The target is a helicase-associated domain-containing protein from Arthrobacter.

Target sequence: MTAEKPAGRSDDPWPPAASEDEWLLFYLRGLTFAQIARWCRVNAETVRYRILQRVALDPSIAGRRLMLHDRPRFQPSRVGRDRAWDKRYAAVFRFVADQGRHPKQLGGPAERGMQRWLYVQRLKLEAGELDERRLELLDALGEWRG

Starting binder: QTLEELEEEAEEAGDELLELARDLRVFARHMRRKPPSPEEKEDFREKLEEYLRAYREYRRAAERAERAQ

In silico complex, binder last:
């Protein structure tokens, strides 16, 4: 006969043991699977399997790891992020120069992507999160704010 | 293809990914403060798909650079 629930039978409310959520928290902080396994005293292949399973279900974990990572494999830089931003801006600038108008929601996929990107820039402007250089470049597109 | 070139490719892909992650964060924060329109919900979904594609490209580039070391 099956016995009782699998919970600890005489447990007081002890501090919880490391859980898969804690493994994920350490992963987001930049620890490797081996480091997590050693810290949490669990098998490294088990840690790897469970974290990769979570990443497959929620790929945004990889991006959050880059943003929260204490020990990044490749260090993001302001120069590199400006280069990435400038590529998007250049595509929008070319569109405006070619079409004489701003990209619209009703266009094809590339045009919609540019419209979405501009919308995010407006949100950043509203939040006071655009630096002066980016604001000058956006202003060069003509009336983009509204 | 040199190790330096592979590392530079991975850095560029990572920078792209990080910029998209920041865009998603700003967008999500806005939607928490204001109920999103159906149009905004669709825009957010498409932005998330852009991010997921960039994540796969970053992972691929990073693995190539790791193997070259």
């Amino acid at each position: 006969m099956t016995a009782e629930k699998p919970a600890g039978r005489s447990d007081d409310p002890w501090p919880p043991a490391a859980s898969e959520d804690e493994w994920l928290l350490f992963y987001l902080r930049g620890l490797t699977f081996a480091q997590i396994a050693r810290w949490c005293r669990v098998n490294a292949e088990t840690v790897r399997y469970r974290i990769l399973q979570r990443v497959a279900l929620d790929p945004s974990i990889a991006g959050r790891r880059l943003m929260l990572h204490d020990r990044p494999r490749f260090q993001p830089s302001r120069v590199g992020r400006d280069r990435a931003w400038d590529k998007r801006y250049a595509a929008v600038f070319r569109f405006v120069a070619d079409q004489g108008r701003h990209p619209k929601q009703l266009g094809g996929p590339a045009e919609r992507g540019m419209q979405r990107w501009l919308y995010v820039q407006r949100l950043k402007l509203e939040a006071g999160e655009l630096d002066e250089r980016r604001l000058e470049l956006l202003d060069a597109l003509g009336e983009w704010r509204g | 293809q040199t190790l330096e070139e592979l590392e530079e490719e991975a850095e560029e892909a990572g920078d792209e990914l990080l910029e998209l992650a920041r865009d998603l964060r700003v967008f999500a924060r806005h939607m928490r403060r204001k109920p999103p329109s159906p149009e905004e919900k669709e825009d957010f979904r498409e932005k998330l798909e852009e991010y997921l594609r960039a994540y796969r490209e970053y992972r691929r580039a990073a693995e190539r650079a790791e193997r070259a070391q």

Every structure and outcome here is computed rather than measured, so each verdict on binding is a prediction from a modelled interface.

Q: What does Glu19Tyr/Glu39Gln/Tyr58Leu do to the starting binder? Its Glu19 forms salt bridges with the target's Lys124 and Arg134, Glu39 rests against the target's Gln105, and Tyr58 has no lasting contact.

A: The modelled interface deteriorates sharply, leaving no reliable pose. Losing acidic groups against a basic surface may be responsible, though this step cannot separate the edits. The starting design remains the running best.

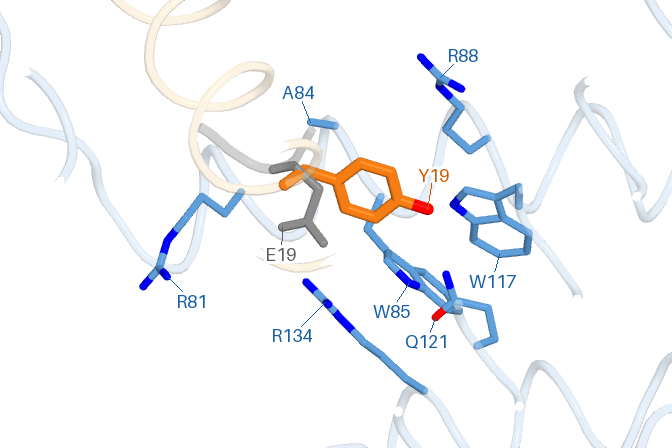
Glu19Tyr overlaid on the earlier pose near the target's Arg88 and Arg134, with the old side chain gray, the new one orange and target residues blue. Only one of the repeated predictions is pictured each time, with dashes for its possible hydrogen bonds; a bond that most other predictions lack is treated as absent in the text.

Q: How does Leu17Gln/Asp23Leu/Arg29Leu fare? Binder Leu17 makes no steady contact, Asp23 meets the target's Val120 and pairs with Lys124, and Arg29 pairs with the target's Glu129.

A: It is predicted to weaken binding greatly, and the binder cannot be placed with confidence. Leucine cannot form salt bridges, which suggests a cause.

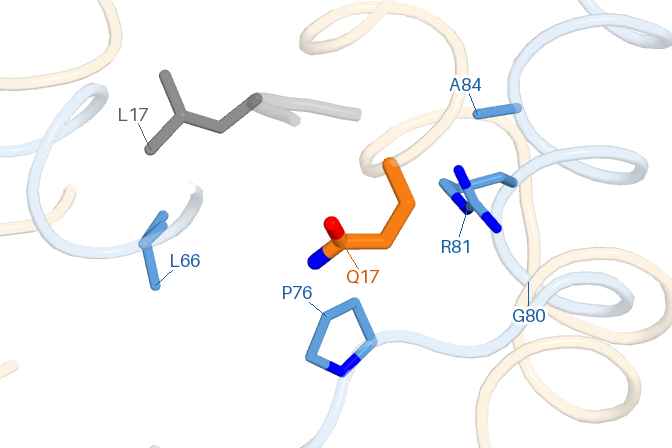
Leu17Gln overlaid on the earlier pose, with the target's Leu66, Pro76 and Arg81.

Q: What about Glu39Gln alone, where the binder's glutamate lies against the target's Gln105?

A: This edit is predicted to be severely damaging, with no dependable pose, and could account for the first step's result by itself. Glutamine keeps the shape but drops the charge, so attraction to the basic target may matter. The Gln105 contact does not explain the loss.

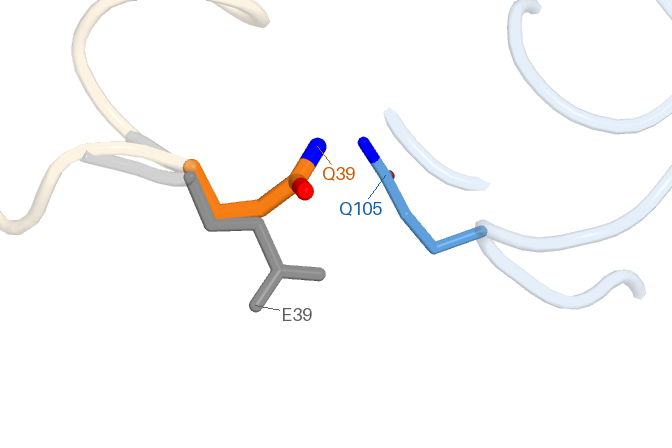
Glu39Gln overlaid on the earlier pose, beside the target's Gln105.

Q: What follows from Leu17Arg/Leu20Val/Glu40Asp? In the binder, Leu17 has no stable contact, Leu20 grazes the target's Arg88, and Glu40 packs against and hydrogen-bonds to the target's Tyr119.

A: The variant underperforms badly in silico and finds no convincing pose. The shorter aspartate might not reach Tyr119, or the added positive charge might be repelled.

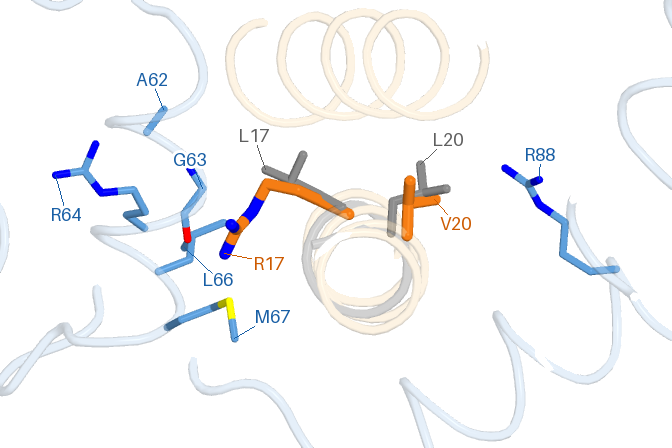
Leu17Arg/Leu20Val overlaid on the earlier pose, with the target's Arg64, Leu66 and Arg88.

Q: Binder Val26 sits against the target's Leu123 and Lys124, while Arg29 pairs with Glu129 and Glu39 touches Gln105. What does Val26Ile/Arg29Phe/Glu39Ser do?

A: Predicted binding weakens greatly, and no trustworthy pose emerges. The charge at position 39 is again removed, as is the partner for Glu129, and either could contribute.

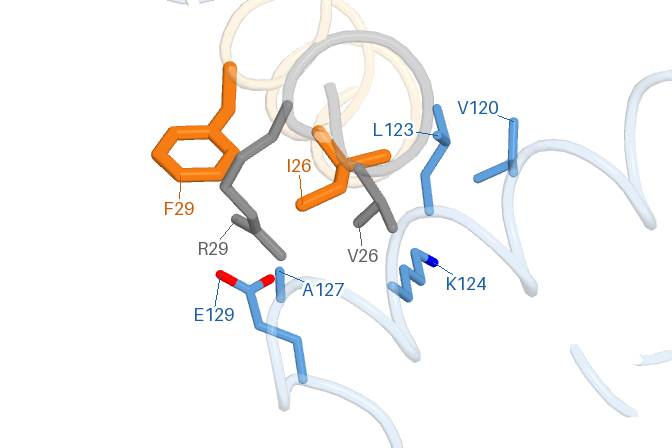
Val26Ile/Arg29Phe with the target's Leu123, Lys124 and Glu129.

Q: Binder Glu11, in the first helix, only brushes the target's Phe74. What is the effect of Glu11Ser?

A: The modelled interface improves, and this becomes the running best. The binder shifts, Ser11 settles against Phe74, and Leu24 reaches the target's Pro59. A small, neutral side chain probably lets the helix approach the aromatic ring more closely.

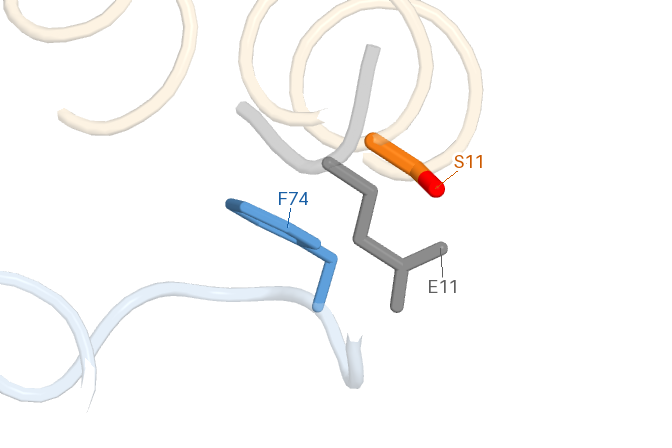
Glu11Ser beside the target's Phe74.

Q: How does Glu16Asp/Glu19Asp/Asp43Phe compare? Binder Glu16 pairs with the target's Arg88, and Glu19 touches Ala84 and pairs with Arg134. In the second helix, Asp43 hydrogen-bonds to the target's Gln105 and lies against Arg116.

A: It is predicted to strengthen binding greatly, and all three edits join the running best. In a shifted pose, Asp16 pairs with the target's Lys87 and makes a backbone hydrogen bond with Arg88, while Asp19 touches Ala84 and pairs with Arg88. Phe43 packs against Gln115, Arg116 and Tyr119. Binder Asp15 gains a salt bridge to Arg83, though the Leu24 contact and His30's hydrogen bond to Tyr119 disappear. Shorter acids and a broad aromatic surface may give a closer fit, but no single edit can be credited.

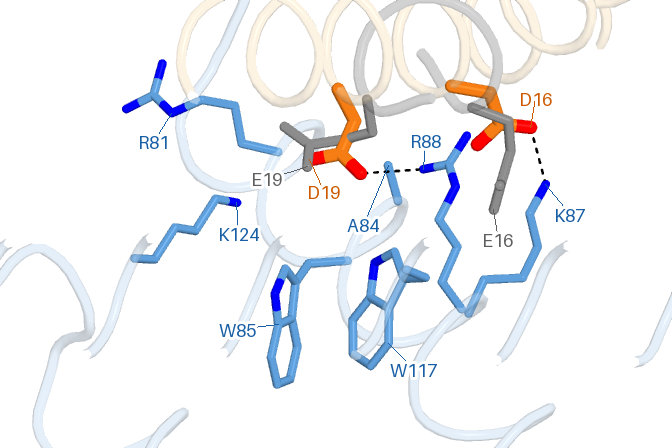
Glu16Asp/Glu19Asp with the target's Ala84, Lys87 and Arg88.

Q: Binder Glu46 forms salt bridges with the target's Arg112 and Arg116. What happens with Glu46Gly?

A: The edit is predicted to be tolerated, with little change, and is not carried forward. The pose shifts and Gly46 scarcely reaches Arg116. These salt bridges seem dispensable, perhaps because exposure to water limits their value.

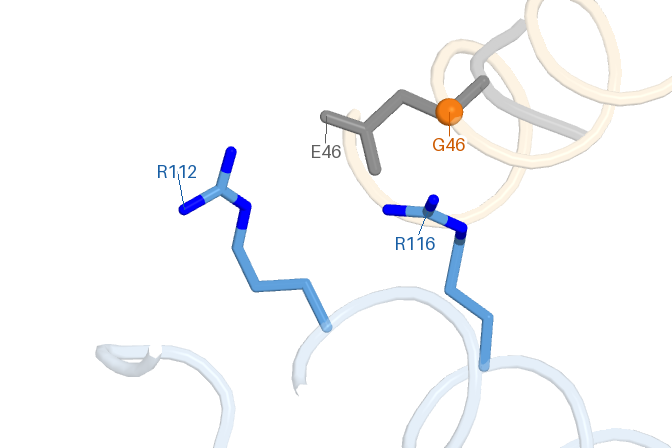
Glu46Gly near the target's Arg112 and Arg116.

Q: What does Asp15Val/Leu20Arg/Arg22Trp bring? Binder Asp15 touches the target's Gly80 and pairs with Arg83, Leu20 rests on Arg88, and Arg22 lies against the like-charged Arg81.

A: The modelled interface deteriorates markedly. The binder moves, with Val15 against the target's Phe74 and Pro76, Arg20 close to Arg88, and Trp22 making only glancing contact. Binder Asp23 picks up Arg88, but Asp16 loses its bonds to Lys87 and Arg88. Removing an acid and placing an arginine beside this basic helix plausibly disrupts the pairing.

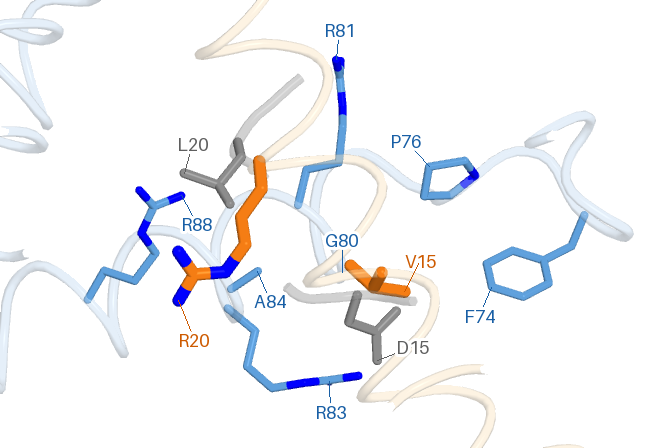
Asp15Val/Leu20Arg with the target's Phe74, Pro76, Arg83 and Arg88.

Q: And Arg22Lys/Leu24Ala/Phe43His? Binder Arg22 touches the target's Arg81, Leu24 has no persistent contact, and Phe43 lies against Gln115, Arg116 and Tyr119.

A: The combination is predicted to be very damaging, and the pose becomes uncertain. Histidine's smaller, more polar ring may fill the site poorly, although the other edits could share the blame.

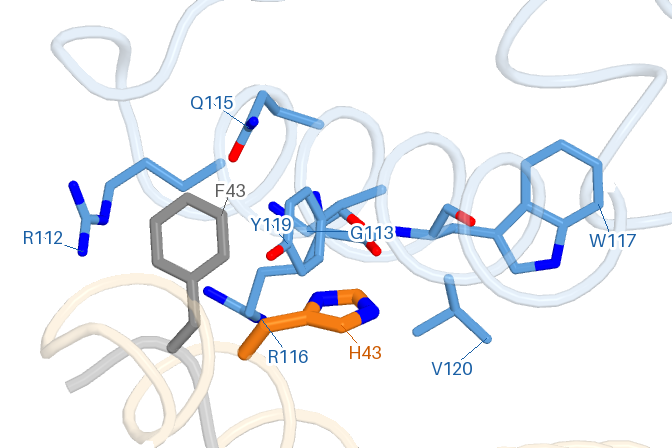
Phe43His overlaid on the earlier pose, with the target's Gln115, Arg116 and Tyr119.

Q: How does Asp15Glu/Arg22Ala/Phe43Glu perform? Binder Asp15 contacts the target's Gly80 and Arg83, Arg22 contacts Arg81, and Phe43 contacts Gln115, Arg116 and Tyr119.

A: It underperforms by a wide margin in silico, without a credible pose. Giving up the packing at positions 22 and 43 may cost more than the friendlier charge returns.

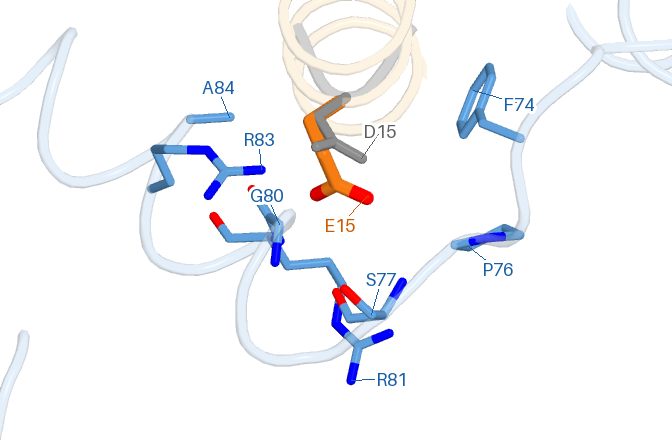
Asp15Glu overlaid on the earlier pose, with the target's Phe74, Gly80 and Arg83.

Q: What comes of Asp19Gly/Phe43Tyr/Tyr55Trp? Binder Asp19 touches the target's Ala84 and pairs with Arg88, Phe43 sits by Gln115, Arg116 and Tyr119, and Tyr55 has no steady partner.

A: Binding is predicted to weaken severely, with no reliable placement. Glycine removes a salt bridge and may loosen the helix, so the result need not reflect tyrosine at position 43.

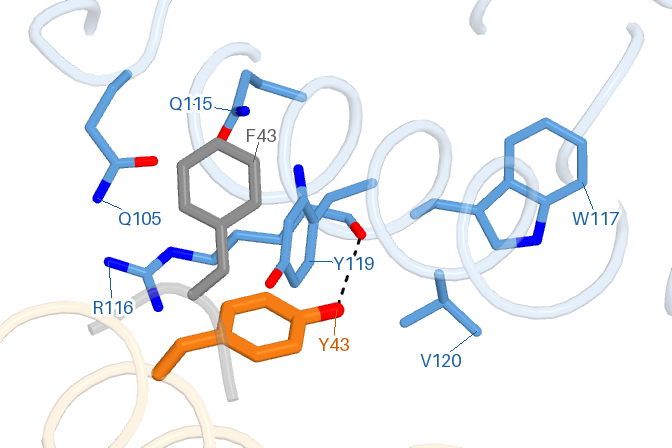
Phe43Tyr with the target's Gln115, Arg116 and Tyr119.

Q: What is the effect of Asp15Glu/Glu46Asp/Lys47Asn? Binder Asp15 meets the target's Gly80 and Arg83, Glu46 pairs with Arg112 and Arg116, and Lys47 skims Arg116 and Trp117.

A: The set is predicted to be advantageous and becomes the running best. The pose adjusts so that Glu15 lies against the target's Phe74 and Gly80 and hydrogen-bonds to the backbone of Ser77. Asp46 keeps the Arg116 salt bridge, and Asn47 hydrogen-bonds to that arginine. Binder Asp23 gains Arg88 and Tyr58 gains Leu66, while Phe27 leaves Leu123. Longer reach at 15 and the removal of a positive charge at 47 may both help. Asp15Glu is evidently acceptable in this company, despite the earlier loss with it.

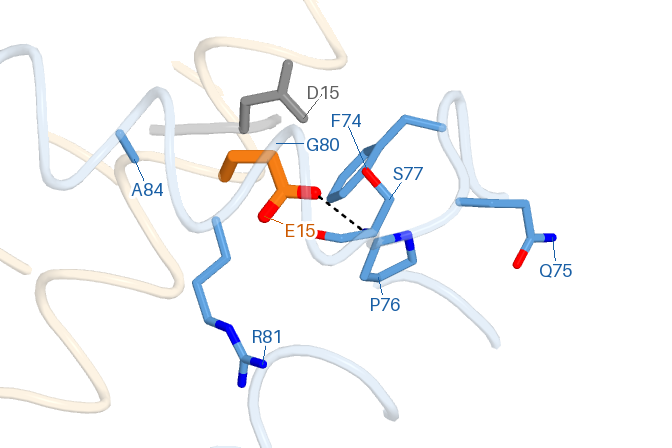
Asp15Glu with the target's Phe74, Ser77 and Gly80.

Q: Binder Arg22 touches the target's Arg81, Arg25 rests on Pro59, and Arg29 pairs with Glu129. How does Arg22Thr/Arg25Leu/Arg29Lys fare?

A: The modelled interface deteriorates. Thr22 only grazes the target's Lys124, Leu25 loses Pro59, and Lys29 hardly reaches Glu129. Binder Ser11 and Leu18 leave Phe74, and Glu15 trades Ser77 for Arg83. The arginines' reach may help hold the first helix in place.

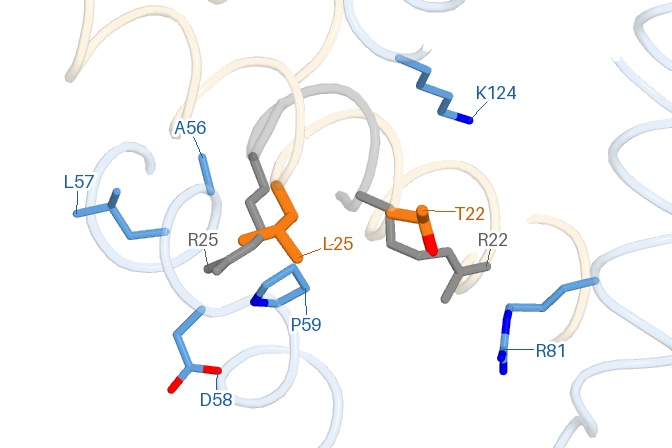
Arg22Thr/Arg25Leu with the target's Pro59, Arg81 and Lys124.

Q: What does Arg25Lys/Glu49Leu/Leu52Val do? Binder Arg25 lies on the target's Pro59, while Glu49 and Leu52 just brush the target's Arg48.

A: Predicted binding is essentially unchanged, and the running best stays. Lys25 retains Pro59, while Leu49 and Val52 have no lasting contacts. The light touches on Arg48 probably contribute little.

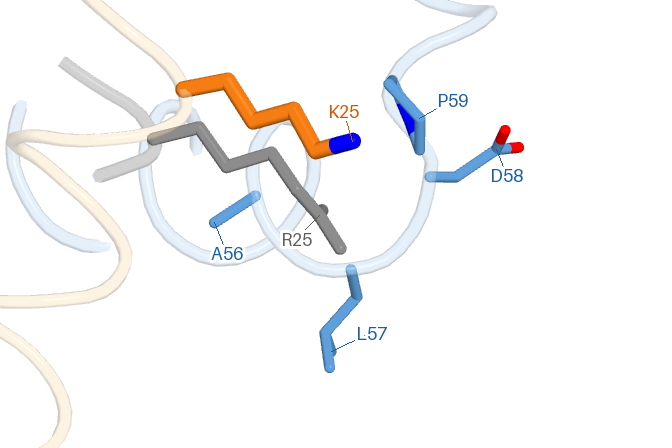
Arg25Lys near the target's Leu57 and Pro59.

Q: And Arg25Tyr/Leu48Val/Leu52Asn? Binder Arg25 contacts the target's Pro59, binder Leu48 grazes the target's Leu52, and binder Leu52 grazes the target's Arg48.

A: These edits are predicted to be tolerated, but bring no clear gain and are not kept. Tyr25 still lies on Pro59, while Val48 and Asn52 make no steady contact. Position 25 appears not to need a charge.

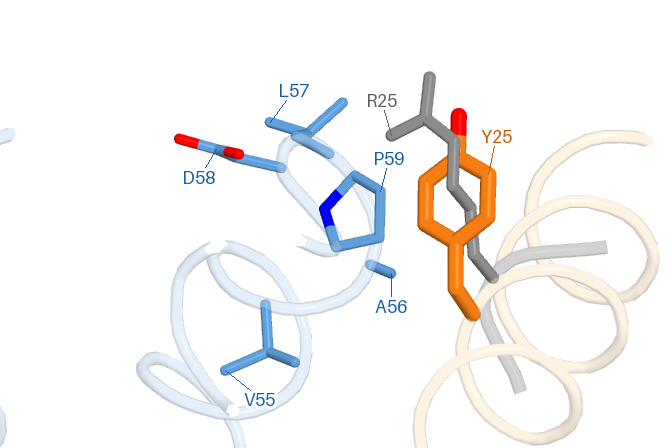
Arg25Tyr near the target's Val55, Ala56 and Pro59.

Q: Binder Glu8 makes slight contact with the target's Arg83. What does Glu8Asp change?

A: The variant performs about equally in silico and is not kept. Asp8 has no steady partner, suggesting that this contact is peripheral.

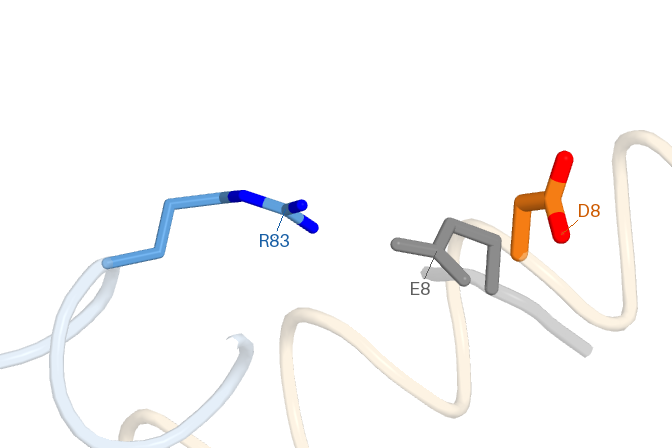
Glu8Asp near the target's Arg83.

The best design overall carries Glu11Ser/Asp15Glu/Glu16Asp/Glu19Asp/Asp43Phe/Glu46Asp/Lys47Asn. It far outperforms the starting binder in silico, with a confidently modelled interface.

Final binder: QTLEELEEEASEAGEDLLDLARDLRVFARHMRRKPPSPEEKEFFRDNLEEYLRAYREYRRAAERAERAQ

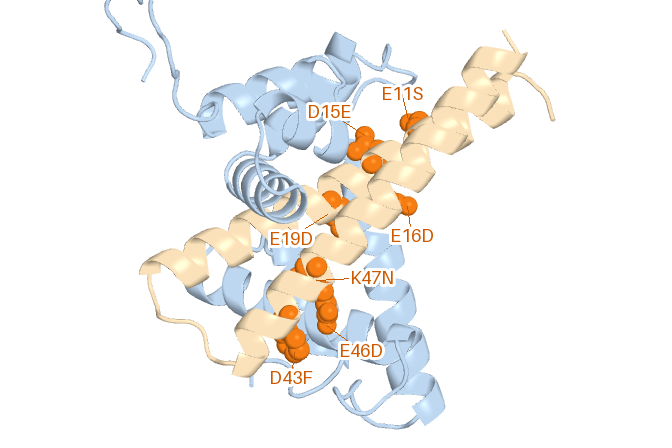
The whole final complex, with the target pale blue, the binder pale orange and side chains that differ from the start shown as orange spheres.

Along the binder's first helix, the predictions favor a small residue at 11 beside the target's Phe74 and a glutamate at 15 reaching Ser77. They favor aspartates at 16, 19 and 23 facing Lys87, Arg88 and Lys124, nonpolar packing from Val26 and Phe27 against the target's Tyr119 to Lys124 stretch, and Arg29 opposite Glu129.

On the second helix, they favor Glu39 by the target's Gln105, Glu40 bonding to Tyr119, phenylalanine at 43, and acidic or neutral polar partners for Arg116. Of all these preferences, only Ser11 and Glu39 are tested singly; the rest are inferred from grouped edits and modelled contacts. Positions 8, 46, 48, 49 and 52 tolerate the changes tried, and 25 accepts lysine or tyrosine against Pro59.

The predictions argue against neutralizing Glu39 and, less directly, against adding positive charge near the target's Arg88 or replacing Phe43. They also counsel caution with binder Arg22: although it sits beside the target's Arg81, every variant that replaces it does worse, always alongside other edits.